# Mutating a nanobody against the immunity protein Imm1

The target is the immunity protein Imm1 of a predicted polymorphic toxin system, from Stackebrandtia albiflava.

Target sequence: MSFTVDAYFTGDTPVMVGAPEAMDALVETLTHQGVENRIAALYVRERPLNAVGVPDHEMYVAVDPRTGSGALRYMADGAWYSSGESVDRHSELWFCYMGEGTRFPGDSAVPLDTVRQAAREFLTSGGERPTNVRWQTSGI

Starting nanobody, numbered sequentially along the chain: QVQLVESGGGLVQPGGRLRLSCAASGFTDSIRLMQWYRQSPGTERELVAAIVSRTGSIDYGDSVKGRFTISRDNAKTTVYLEMNSLKPEDTATYYCSALTTSGLYWGRGTQVTVSS

Co-folded model of the target and the binder:
Amino acid sequence: MSFTVDAYFTGDTPVMVGAPEAMDALVETLTHQGVENRIAALYVRERPLNAVGVPDHEMYVAVDPRTGSGALRYMADGAWYSSGESVDRHSELWFCYMGEGTRFPGDSAVPLDTVRQAAREFLTSGGERPTNVRWQTSGI
Amino acid sequence: QVQLVESGGGLVQPGGRLRLSCAASGFTDSIRLMQWYRQSPGTERELVAAIVSRTGSIDYGDSVKGRFTISRDNAKTTVYLEMNSLKPEDTATYYCSALTTSGLYWGRGTQVTVSS
């Protein structure tokens, strides 16, 4: 059982990722992007489209190489955000997806290695919410 | 100035062999991942094979495992796809791609046709 992730972070053509080390290469590339491209949107190709013809799931992988951290958003039947060590839920983290600012809870930052492991697990599980991350539902 | 140039496509009978090449030139950024994709008319693009530049780790699409082999030269500027036991369903345009620190690049593709 192997899965393929379509990863979007720049332009309309995804990077297709079929193995954990290729996922690491994607995250590495993302850490070298400019501040306008700090999020990759991930979709498992083998999962069905929903009734309106779009993927039934999505994971955002956000990276901040300056701090060695990142954040995650998982969407399927609801929205889930990573829950990190930050204590100020009222602050905000912002990352750009193709130039568009995306808000994350202020306590959503996790180590970059946690982001890498979550991205690998997203691939190997076929798009399930990664288990190496504490998750929260946000009222943002 | 950045180019990926595929070669080696052609017409071959079922059970035959082909070797594709992809020459990368003009890259100033570090290449992280080199890949072969294919696409047939009326189908979605399919990942065929990938090699991670730093580690040499290799991945294959399920439909080609055991029949295709990806490799690269010592300079890591050319990747190859050795295709054995070719089937009619392998008929497609084969594309080379490179993921670099600046983004994703594609070649123009080379046609492979497997037909009796």

None of these binders has been made or tested, so every structure and binding effect here is a prediction.

## The CDRs along the target's helix

Problem: What do R to Y at position 32 (CDR1) and L to F at position 99 (CDR3) do to binding?

Solution: They sharply weaken predicted binding, so the starting design stays. Binder R32 originally forms a salt bridge with target E28, while L99 nestles against target F9, V15 and T29. The mutant has no reliable pose. Either ring may be too bulky for its place.

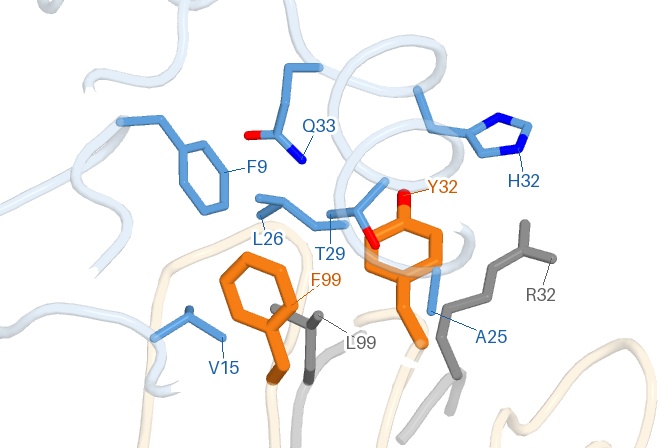
R to Y at position 32 and L to F at position 99 near target F9, V15 and T29, with old side chains gray, new ones orange and target residues blue. Dashes in these pictures mark polar contacts in a single prediction; the text follows the consensus of the predictions, so the two can differ.

Problem: Does the mutant with L to M at position 33 (CDR1) and V to A at position 52 (CDR2) show enhanced affinity over the running best?

Solution: No, predicted affinity is greatly diminished. Binder L33 and V52 rest on target A22 and E21. The mutant cannot be placed with confidence, but swapping branched side chains for a flexible one and a tiny one may loosen that fit.

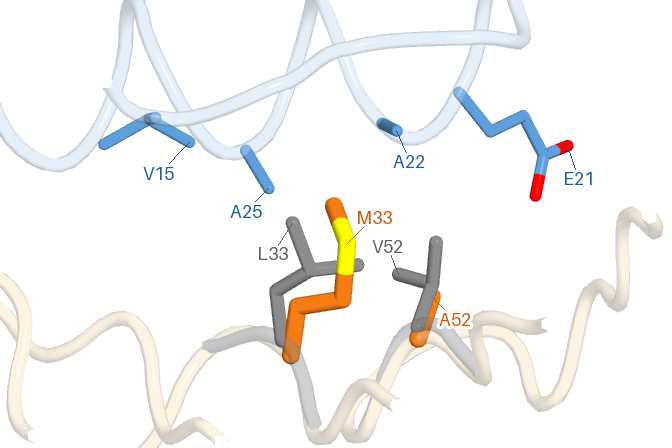
L to M at position 33 and V to A at position 52, overlaid on the earlier pose beside target E21 and A22.

Problem: Do R to L at position 32, R to S at position 54 (CDR2) and S to F at position 102 (CDR3) do anything to binding at all?

Solution: Yes, they greatly strengthen predicted binding, and this mutant becomes the running best. Binder L32 gives up the salt bridge but lies against target A25 as well as E28. Position 102 goes from grazing target Q33 to making a backbone hydrogen bond with it, and binder L99 trades target F9 for A25. Position 54 has no lasting contact either way. Nonpolar packing may suit this helix face, though no single mutation can take the credit.

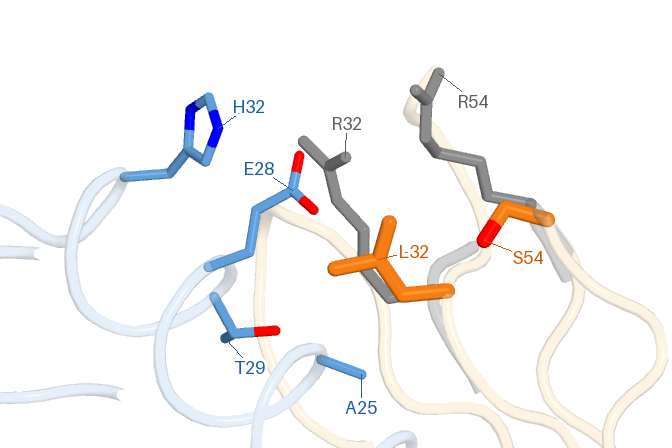
R to L at position 32 and R to S at position 54, with target A25, E28, T29 and H32.

Problem: What does T to H at position 101, in CDR3, do to binding?

Solution: It strengthens predicted binding and is carried forward. Like threonine, histidine touches target H32 and makes a backbone hydrogen bond to Q33. Its longer, polar side chain also reaches target E28, adding packing and a hydrogen bond. That may explain the gain, even as binder L32 loses touch with target A25.

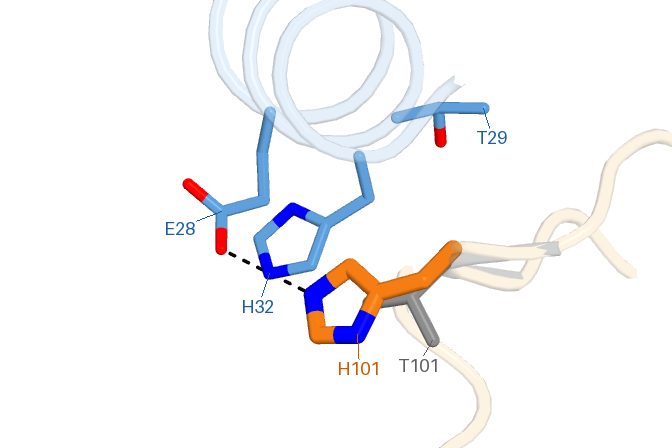
T to H at position 101, with target E28, T29 and H32.

Problem: Does the mutant with L to A at position 99 show enhanced affinity over the running best?

Solution: No, predicted affinity falls steeply. Binder L99 spans target V15 on the strand and A25 and T29 on the helix. With alanine, no dependable pose emerges, probably because a lone methyl group leaves that hydrophobic space unfilled.

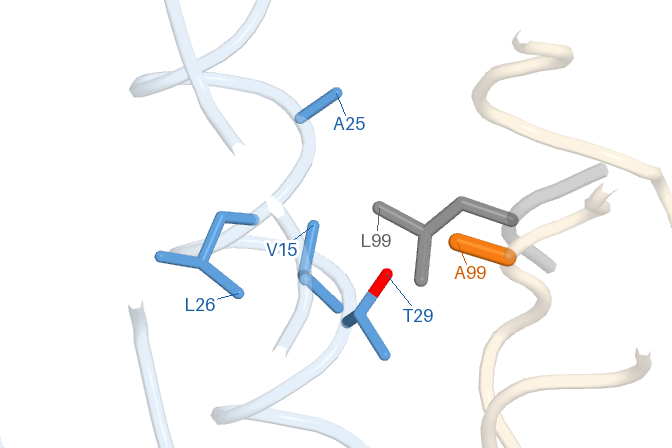
L to A at position 99, with target V15, A25, L26 and T29.

## CDR2 near target E21, and the neighboring loops

Problem: Do S to L at position 53 and S to F at position 57, both in CDR2, do anything to binding at all?

Solution: Yes, they strengthen predicted binding, and both join the running best. Binder S57 hydrogen-bonds to target E21, whereas F57 lies across E21 and A19. Binder T55 also loses its hydrogen bond to E21, and position 53 makes no steady contact before or after. The ring's broader surface may outweigh the lost bonds, but L53 could also help by shaping the loop.

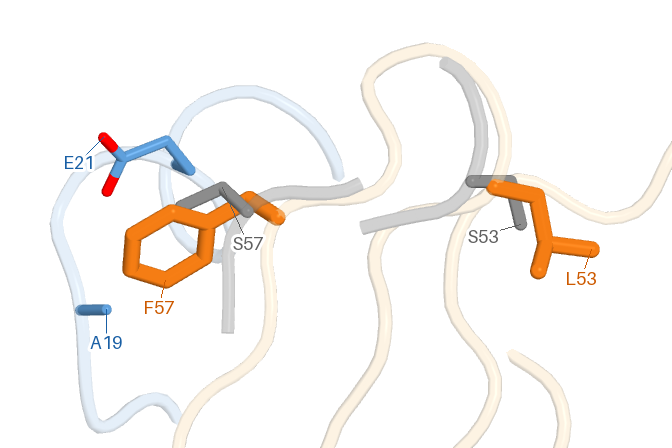
S to F at position 57 and S to L at position 53, with target A19 and E21.

Problem: What do L to F at position 32, L to P at position 99 and L to M at position 104 (CDR3) do to binding?

Solution: They severely weaken predicted binding. In the running best, binder L32 covers target A25, E28 and T29, L99 meets F9, A25, L26 and T29, and L104 touches V15. The mutant's pose is uncertain. Proline is a plausible culprit, since it shortens a central side chain and constrains the backbone, but the effects cannot be separated.

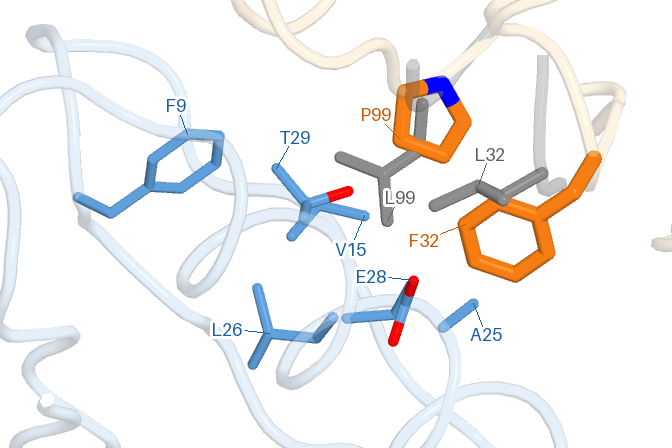
L to F at position 32 and L to P at position 99, overlaid on the earlier pose near target F9, A25, L26 and T29.

Problem: Does the mutant with F to R at position 57 and H to G at position 101 show enhanced affinity over the running best?

Solution: No, predicted affinity is much lower, and the pose is unresolved. The mutations remove the binder's ring over target A19 and E21 and its side chain against target H32. Glycine could still make the backbone bond to target Q33, but may leave CDR3 too flexible.

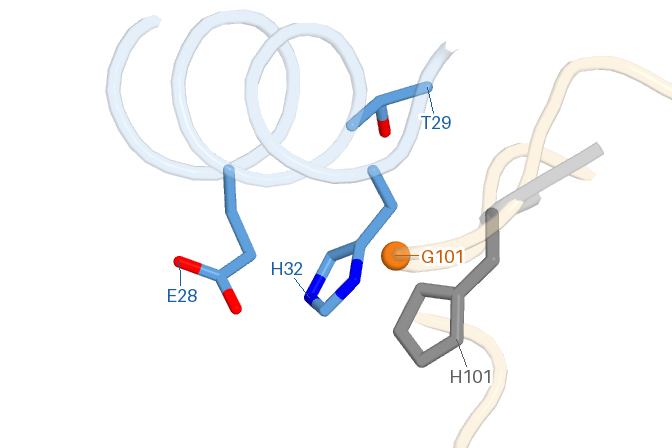
H to G at position 101, with target E28, T29 and H32.

Problem: Does V to R at position 52 do anything to binding at all?

Solution: Yes, it greatly weakens predicted binding. Arginine keeps valine's packing on target E21 and adds salt bridges to E21 and E28, while binder T55 regains its hydrogen bond to E21. These contacts do not explain the loss. Perhaps fitting a long, charged side chain here costs more than the bridges return.

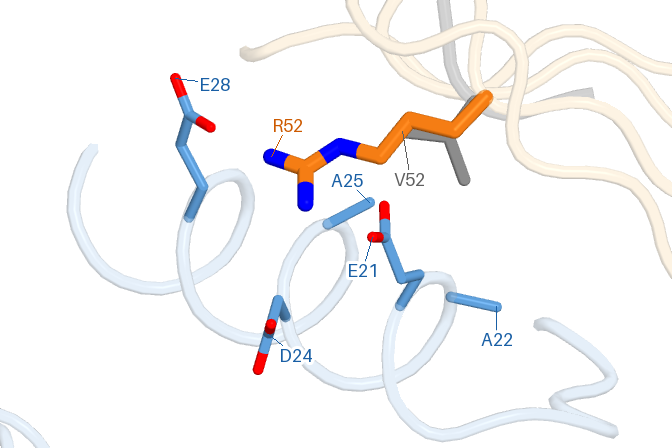
V to R at position 52, with target E21, A25 and E28.

## CDR3 beside target T29 and Q33

Problem: What do T to Q at position 100 and F to Y at position 102 do to binding?

Solution: They weaken predicted binding by a wide margin. Binder position 100 keeps its backbone hydrogen bond to target T29. Position 102, which only brushes target Q33 in the running best, does the same as tyrosine. The contacts offer no explanation.

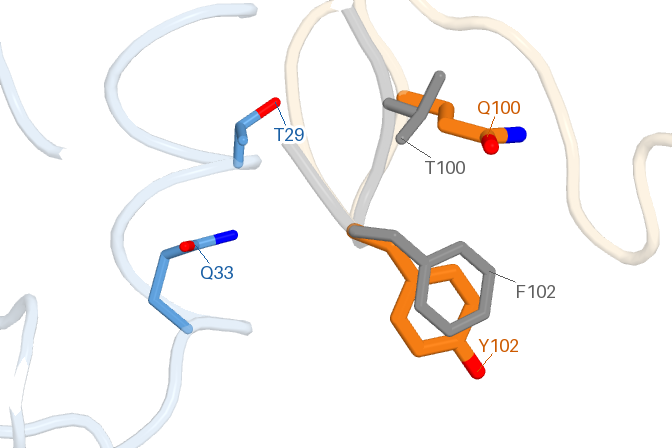
T to Q at position 100 and F to Y at position 102, with target T29 and Q33.

Problem: Does the mutant with T to V at position 100 show enhanced affinity over the running best?

Solution: No, predicted affinity drops sharply. The backbone bond to target T29 survives. Valine has nearly threonine's shape but lacks its hydroxyl, so that group may support the binder's own loop.

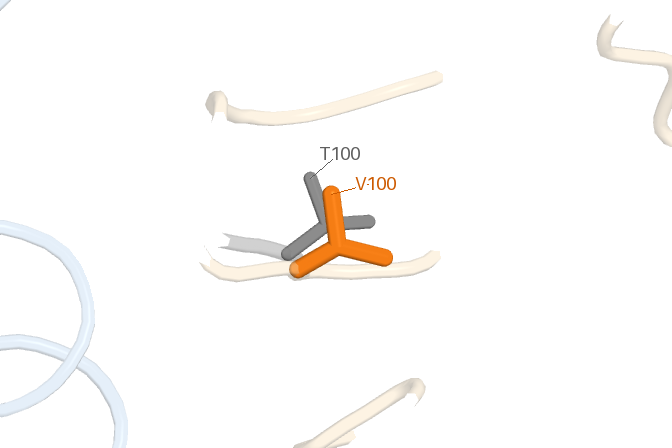
T to V at position 100, with no target residue close enough to draw.

Problem: Does H to T at position 101 do anything to binding at all?

Solution: Not really, it is predicted to be neutral, and H101 stays. Both residues touch target H32 and bond through the backbone to Q33. Histidine's earlier contact with target E28 is absent from the running best, which may be why undoing a once helpful mutation now matters so little.

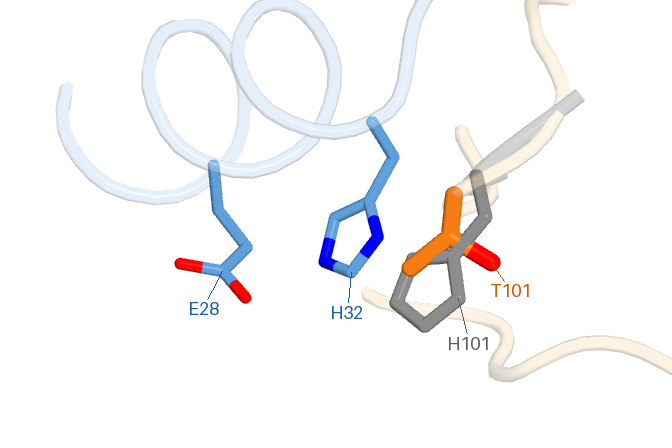
H to T at position 101, with target E28 and H32.

Problem: What does T to Y at position 100 do to binding?

Solution: It greatly weakens predicted binding, again with the backbone bond to target T29 intact. Tyrosine carries a hydroxyl, but at the far end of a large ring. Together with the glutamine and valine mutants, this suggests the loop needs a small side chain with a hydroxyl near the backbone.

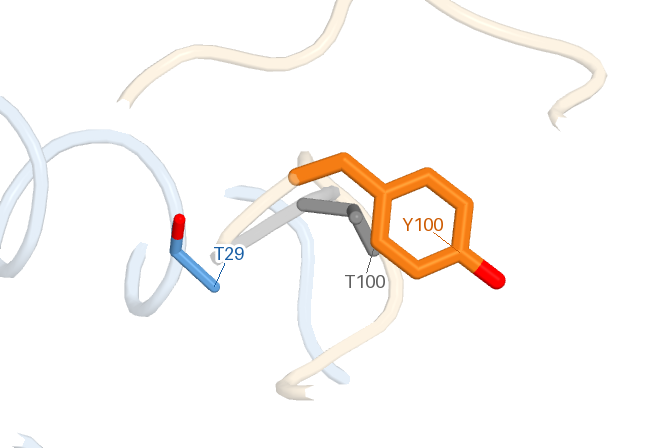
T to Y at position 100, with target T29.

## The target's strand and the adjoining helix face

Problem: Does the mutant with Q to L at position 35 (CDR1) and L to M at position 104 show enhanced affinity over the running best?

Solution: No, predicted affinity is far lower. Binder Q35 hydrogen-bonds to the backbone of target M16, which leucine cannot do and only skims. Binder M104 keeps the contact with target V15, and binder D62 gains a hydrogen bond to target S2. The lost M16 bond is the likelier cause, though neither mutation is tried alone.

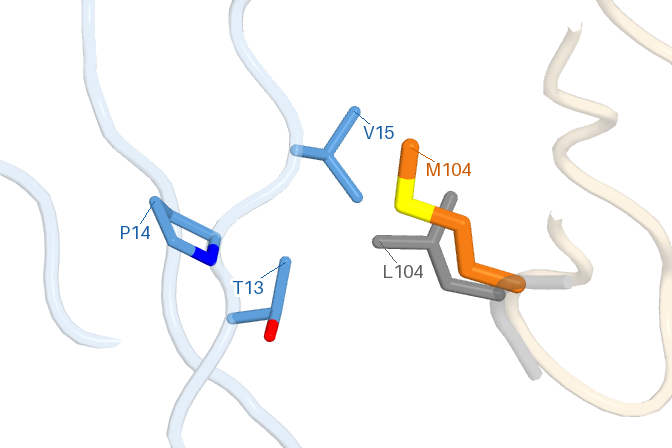
L to M at position 104, with target T13, P14 and V15.

Problem: Do L to Y at position 32 and F to T at position 102 do anything to binding at all?

Solution: Yes, they weaken predicted binding considerably. Binder Y32 keeps target E28 and T29 and gains packing and a hydrogen bond with H32, but leaves A25. Position 102 still just grazes target Q33. Uncovering A25 may hurt, as may losing the binder's F102 ring.

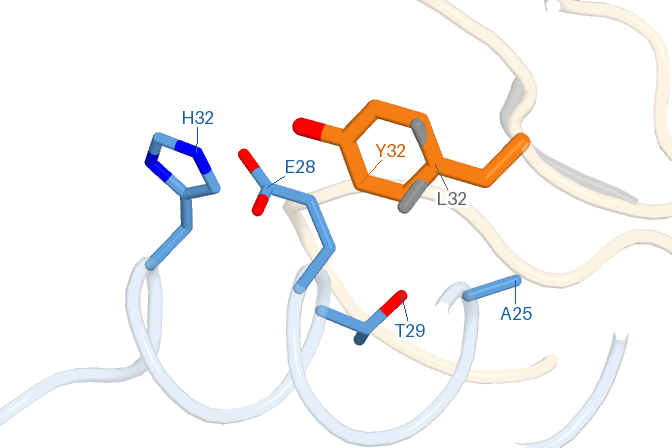
L to Y at position 32, with target A25, E28, T29 and H32.

Problem: What do L to F at position 33, F to L at position 57 and G to W at position 103 (CDR3) do to binding?

Solution: They cause a large drop in predicted binding, leaving no trustworthy pose. In the running best, binder L33 sits on target A22, F57 covers A19 and E21, and G103 lightly touches F9 and Q33. The new rings may crowd the interface, while L57 offers less surface.

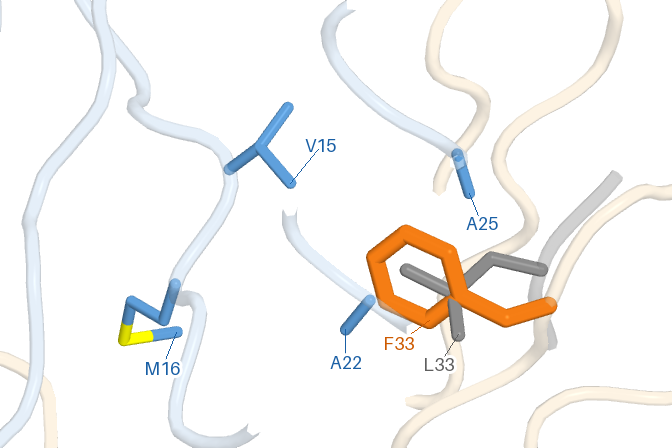
L to F at position 33, with target V15, M16, A22 and A25.

## What Imm1 wants from a binder

The best design overall carries L32, L53, S54, F57, H101 and F102. It has a confidently modelled interface and is predicted to bind far better than the starting nanobody.

Final sequence: QVQLVESGGGLVQPGGRLRLSCAASGFTDSILLMQWYRQSPGTERELVAAIVLSTGFIDYGDSVKGRFTISRDNAKTTVYLEMNSLKPEDTATYYCSALTHFGLYWGRGTQVTVSS

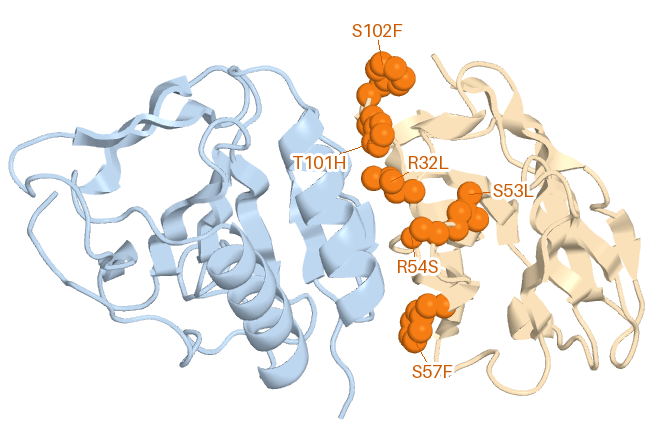
The final complex, with the target pale blue, the binder pale orange and the side chains that differ from the start as orange spheres.

The predictions favor medium-sized nonpolar side chains against the target's helix: binder L99 among F9, A25, L26 and T29, L32 over A25, E28 and T29, L33 on A22, and V52 on E21. Binder F57 adds a flat surface over target A19 and E21. In CDR3, they favor threonine at position 100, backbone-bonded to target T29, and either histidine or threonine at 101, against target H32 and Q33.

Along the target's strand, the favored design keeps hydrogen bonds from binder Q35 and framework Y37 to the M16 backbone. Binder L47, L104 and W106 rest on target M16, V15 and T13, and binder E44 pairs with target R45.

The predictions argue against alanine at binder position 99, arginine at 52, and valine or tyrosine at 100. Rings at 32, 33 or 99 also fare badly, though only ever alongside other mutations. Throughout, a snug fit appears to count for more than extra salt bridges to the target's glutamates.